The target is a putative antitoxin component (TIGR02293 family) of a toxin-antitoxin system from Cyclonatronum: MVHQIRPLMSDPKHINILEDTAVPYLSDKTSRKFLSMARNGLTISELNQLMESAPLTLSDWAHILCISERSLQRYQKSGHRFPVPESEKLLRIGQLFNKGRTVFGSDEKFFGWLKDRSAALGGESPLSLLDSIFGLDMVLDELMRIEHGVFA

The starting design is a 90-residue minibinder: MLTISYIVRSRGKEYELYVEATRVEEGGEVIYDARVFLFDLSDDGGRVFESSLDLKADFSNDDMFEVFLQIRAYDILKELKRRAEAARRQ

The binder lays its helix across a mostly helical site on the target. Binder M64, V67 and F68 meet a hydrophobic patch formed by target F34, M37, L42 and L50, bordered by polar residues such as K33, E46, Q49 and E52. Nearby, the binder's first strand lies against a target loop around H14. All structures and effects described here come from a structural model, so they are plausible predictions that no experiment has checked.

The first step combines I4Y and F68H. Binder I4 only grazes target K13 and I15, while F68 rests against target L42, E46, Q49 and L50. The pair is predicted to be very harmful, and the starting design remains the running best. The model cannot place the variant with confidence. A polar histidine probably suits the leucine-lined patch poorly, although the tyrosine may share the blame.

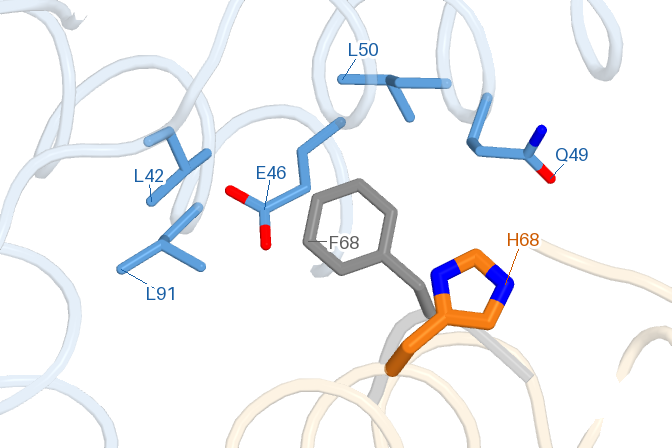
Binder F68H beside target L42, E46, Q49, L50 and L91, with the old side chain in gray, the new one in orange and target residues in blue. Throughout, dashed lines are the polar contacts of just the one model drawn; the text goes by what most predictions agree on, which may be fewer bonds.

The next step makes D43Q and S60H. Binder D43 has no steady target contact, whereas S60, in the loop before the helix, hydrogen bonds to target E46 through both backbone and side chain. The change is predicted to be deleterious and is dropped. Again no reliable bound structure emerges. Histidine may be too bulky to reproduce the serine's close polar fit.

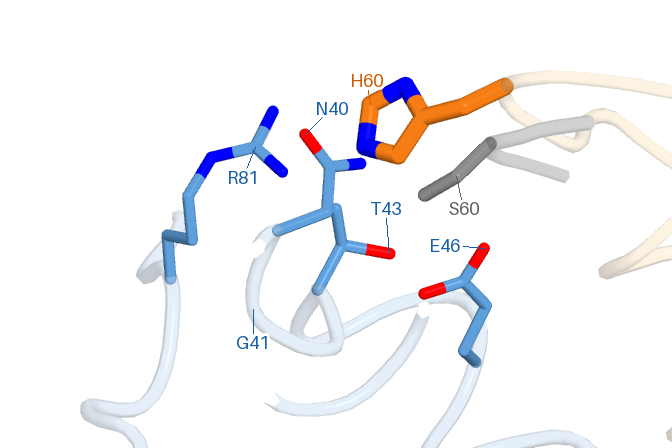
Binder S60H with target N40, G41, T43, E46 and R81.

D63Y and R72M both alter the helix. Binder D63 lies against target K33 and M37, and R72 forms a salt bridge with target E52, hydrogen bonds to Q49 and touches S53. Together they are predicted to be strongly deleterious, so neither is kept. With no trustworthy placement to inspect, chemistry offers only a guess: methionine cannot make the arginine's polar bonds, and tyrosine removes a negative charge near target K33.

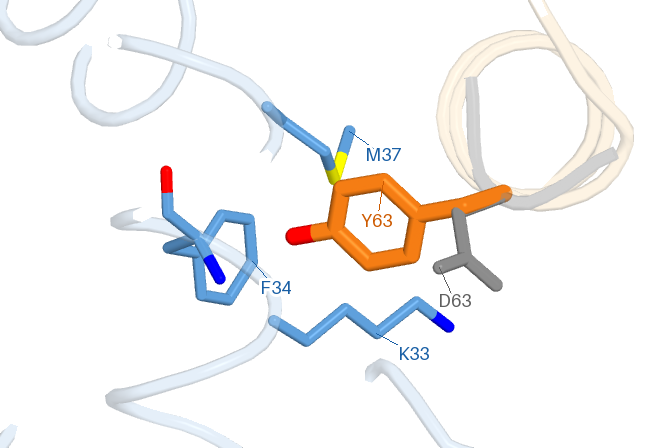
Binder D63Y, with the variant laid onto the earlier design's pose, near target K33, F34 and M37.

Next come D58E and V67F. Binder D58 brushes target S45, and V67 sits on target F34 and M37. This step is predicted to be helpful and gives a new running best. The binder shifts, and F67 reaches target L91 and G94 as well as F34, while E58 makes only slight contact. The ring probably fills hydrophobic space that valine cannot reach, outweighing the loss of a backbone hydrogen bond from binder Q70 to target N98.

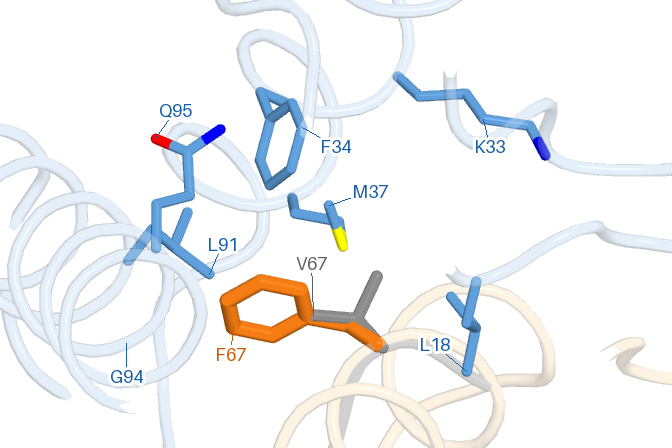
Binder V67F among target L18, K33, F34, M37, L91, G94 and Q95.

Y6I and I7R change neighbors in the first strand. Binder Y6 touches target L18, while I7 touches target I17 and pairs its backbone with N16. The result is predicted to be beneficial, and both mutations are carried forward. The binder shifts again, placing I6 on target I17 and the R7 backbone against target I15 and I17. Binder T3 and S5 gain backbone hydrogen bonds to target K13 and I15, respectively. The benefit likely comes from this longer, sheet-like pairing, though either mutation could be responsible.

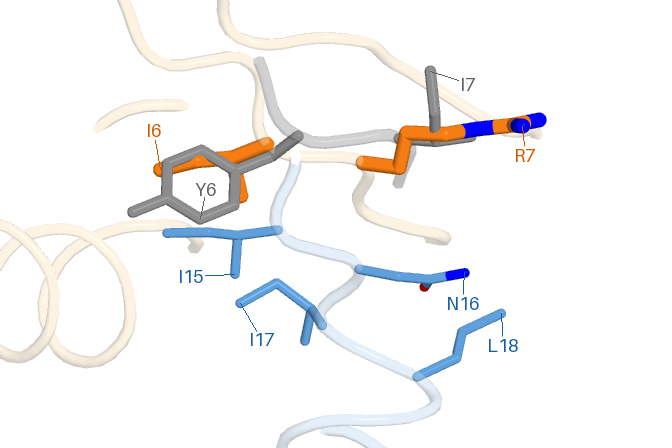
Binder Y6I and I7R alongside target I15, N16, I17 and L18.

The following step pairs S5R with R72Q. Binder S5 now contacts target P12 and H14 and pairs with the K13 and I15 backbone, while R72 still engages target Q49, E52 and S53. The combination is predicted to be harmful and is set aside. R5 preserves the backbone pairing but loses target P12, and Q72 merely skims Q49. Glutamine is shorter than arginine and uncharged, so the lost salt bridge is a likely cost.

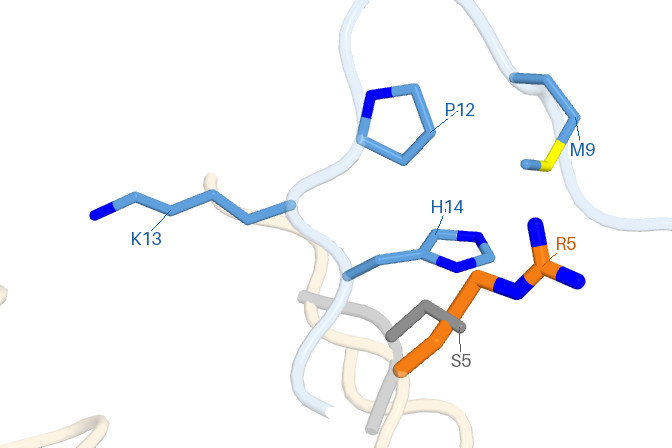
Binder S5R near target M9, P12, K13 and H14.

S52D and Q70S follow. Binder S52 makes no lasting target contact, and Q70 leans on target I15 and I17. These mutations are predicted to be helpful, and they join the running best. D52 stays clear of the target, but S70 hydrogen bonds to target N98, and binder E66 gains contact with target I15. A small polar side chain may let the helix settle better here, even though binder R7 and R9 give up some contacts.

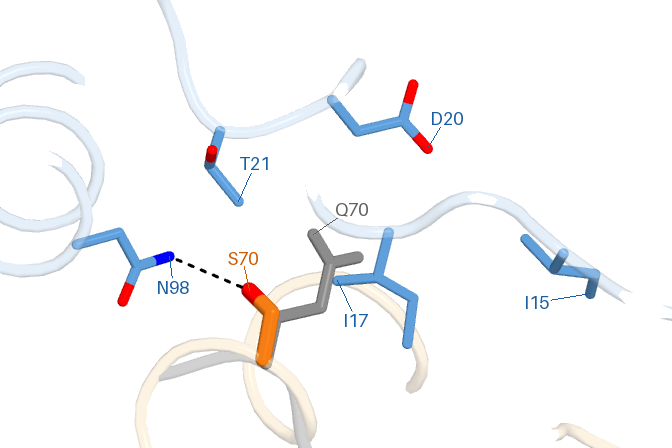
Binder Q70S with target I15, I17, D20, T21 and N98.

Another step introduces A57V and F67T. Binder A57 scarcely meets target Q49, while F67 now nestles among target F34, M37, L91, G94 and Q95. The variant is predicted to be deleterious, leaving the running best unchanged. V57 adds little, T67 retains only target M37, and the bond from binder S70 to target N98 disappears. Threonine, like the original valine, is probably too small for this pocket.

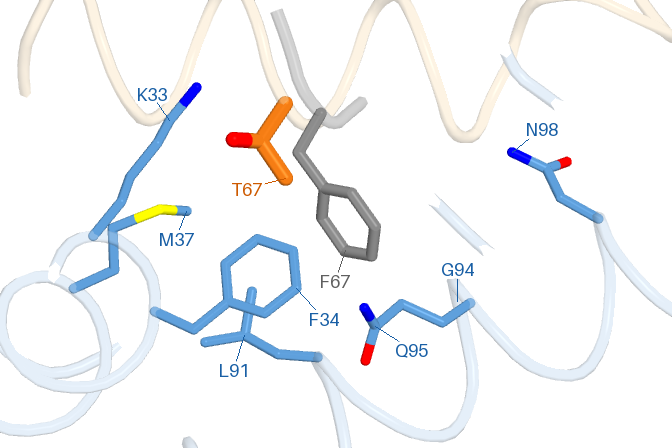
Binder F67T among target K33, F34, M37, L91, G94, Q95 and N98.

R72N is then tried with R88A. Binder R72 holds its polar contacts with target Q49 and E52, and R88 has no steady partner on the target. The effect is predicted to be severely harmful, and both mutations are discarded. N72 hardly reaches target S53, and binder F67, S70 and I71 lose contacts too. Methionine, glutamine and asparagine at position 72 have all appeared in poorer designs. Each came with another mutation, but the pattern suggests that arginine's reach and charge matter.

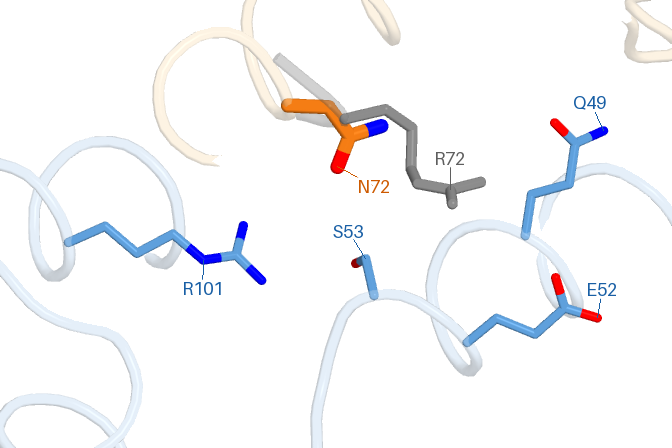
Binder R72N near target Q49, E52, S53 and R101.

S10N and R11E lie where the first strand turns into a loop, and neither original residue touches the target consistently. The pair is predicted to be beneficial and is retained. Both new residues make only glancing contact with target G105, too little to explain the gain.

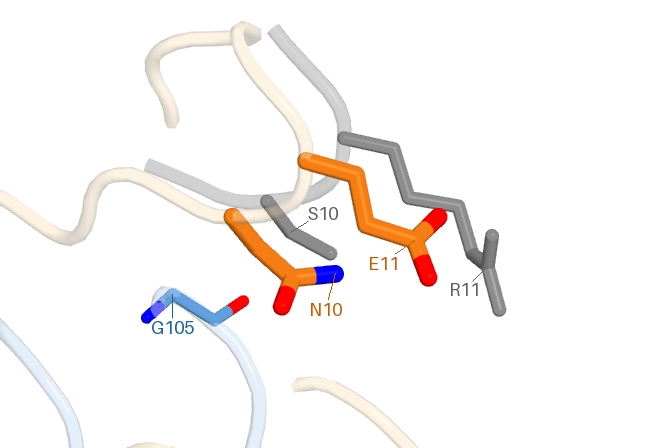
Binder S10N and R11E beside target G105.

The next mutations are Y18V and F59M. Binder Y18, in the second strand, rests on target P7 and P12, and F59, in the loop before the helix, rests on target E46 and Q49. This step is predicted to be harmful and is not adopted. M59 keeps the same partners, but V18 loses the target altogether, and binder S5 slips off target P12. Aromatic rings stack well on proline, so removing the tyrosine may be the larger cost.

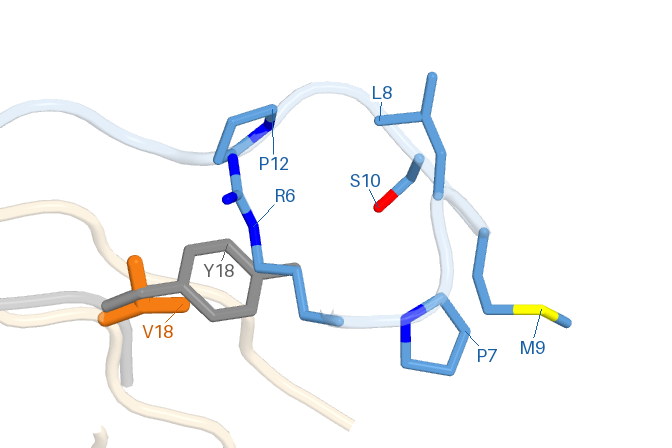
Binder Y18V facing target R6, P7, L8, M9, S10 and P12.

E58N and F59A change adjacent positions. The backbone of binder E58 hydrogen bonds to target S45, while F59 covers target E46 and Q49. The outcome is predicted to be highly deleterious, so the running best stands. The N58 backbone bonds to target Q49 instead, A59 only just reaches E46, and binder F67 loses target M37 and Q95. Removing the ring may unsettle the neighboring helix.

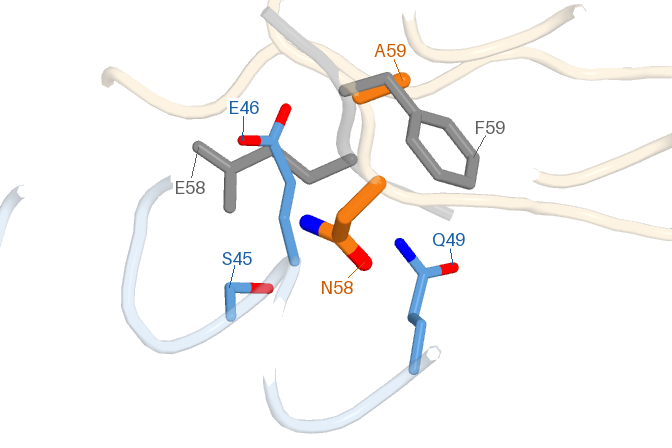
Binder E58N and F59A with target S45, E46 and Q49.

Another step pairs F49Y with F59A. Binder F49, in the fourth strand, lightly touches target H3, and F59 lies on target E46 and Q49. The mutations are predicted to be very harmful and are rejected. Y49 has no stable contact, A59 makes almost none, and binder F67 again loses target M37 and Q95. The same damage with a different partner mutation points to F59A as the likely cause.

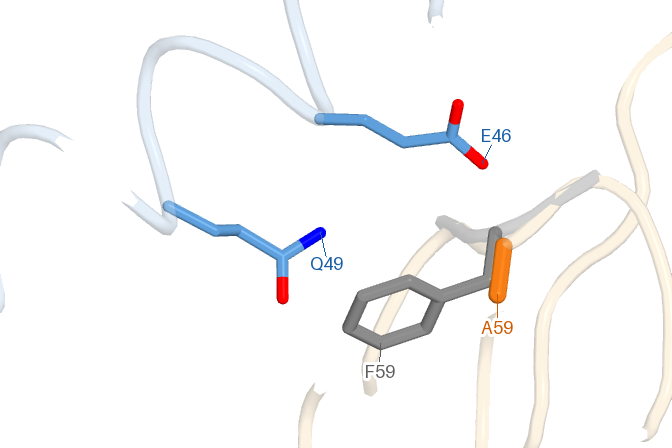
Binder F59A beside target E46 and Q49.

F37A and D75L come next. Binder F37, in the third strand, has no steady target contact, while D75, on the helix, sits near the like charge of target D107. The change is predicted to be deleterious and is not kept. L75 touches target S53, but binder R72 loses its own contact there. Any relief of repulsion may be outweighed by this disturbance, or by weaker packing within the binder once F37 is gone.

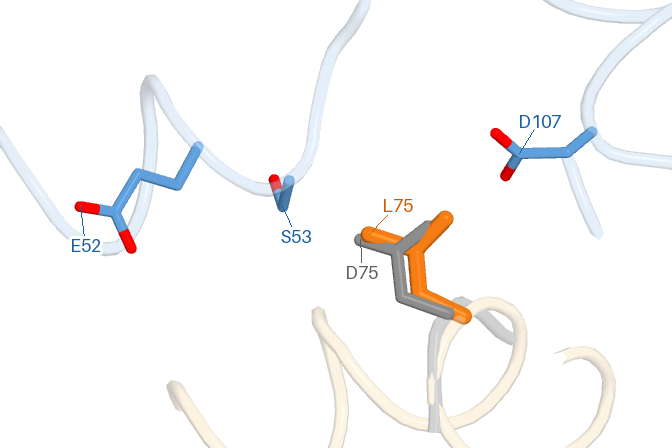
Binder D75L near target E52, S53 and D107.

I4L and Y74W act on the first strand and the helix. Binder I4 contacts target I15, and Y74 lies against target R101. Both together are predicted to be helpful, and the variant becomes the running best. L4 touches target K13 as well as I15, and W74 spans target R101 and T102, plausibly because its broader ring covers more surface. Binder E11 also gains a backbone hydrogen bond to target G105, and D75 no longer sits close to target D107, so the credit cannot go to either mutation alone.

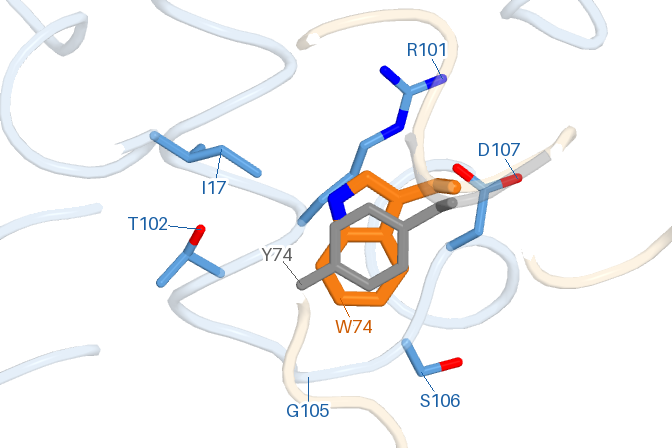
Binder Y74W with target I17, R101, T102, G105, S106 and D107.

This design is the best overall and is predicted to be far better than the start. It carries I4L, Y6I, I7R, S10N, R11E, S52D, D58E, V67F, Q70S and Y74W: MLTLSIRVRNEGKEYELYVEATRVEEGGEVIYDARVFLFDLSDDGGRVFESDLDLKAEFSNDDMFEFFLSIRAWDILKELKRRAEAARRQ

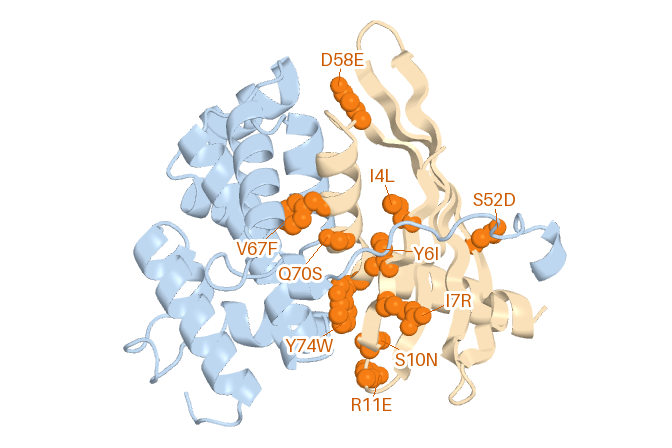
The whole final complex, with the target in pale blue, the binder in pale orange and side chains that differ from the start as orange spheres.

Since every step changes a pair of residues, preferences at single positions remain inferences. The predictions favor a helix with large hydrophobic side chains at its center: binder F67 in the pocket around target F34, M37 and L91, and F68 on target L42 and L50, supported by M64 and I71. Around this core they favor a long, positive R72 for target Q49 and E52, a small polar S60 for target E46 and S70 for target N98, and aromatic F59 and W74 against target Q49 and R101, respectively.

They also favor a first strand that pairs its backbone with target K13 and I15, with aliphatic side chains at binder positions 4 and 6, and an aromatic Y18 on target P12. The changes they disfavor are shrinking binder positions 18, 59 or 67, placing a polar residue at 68, adding bulk at 60, and removing the charge at 72.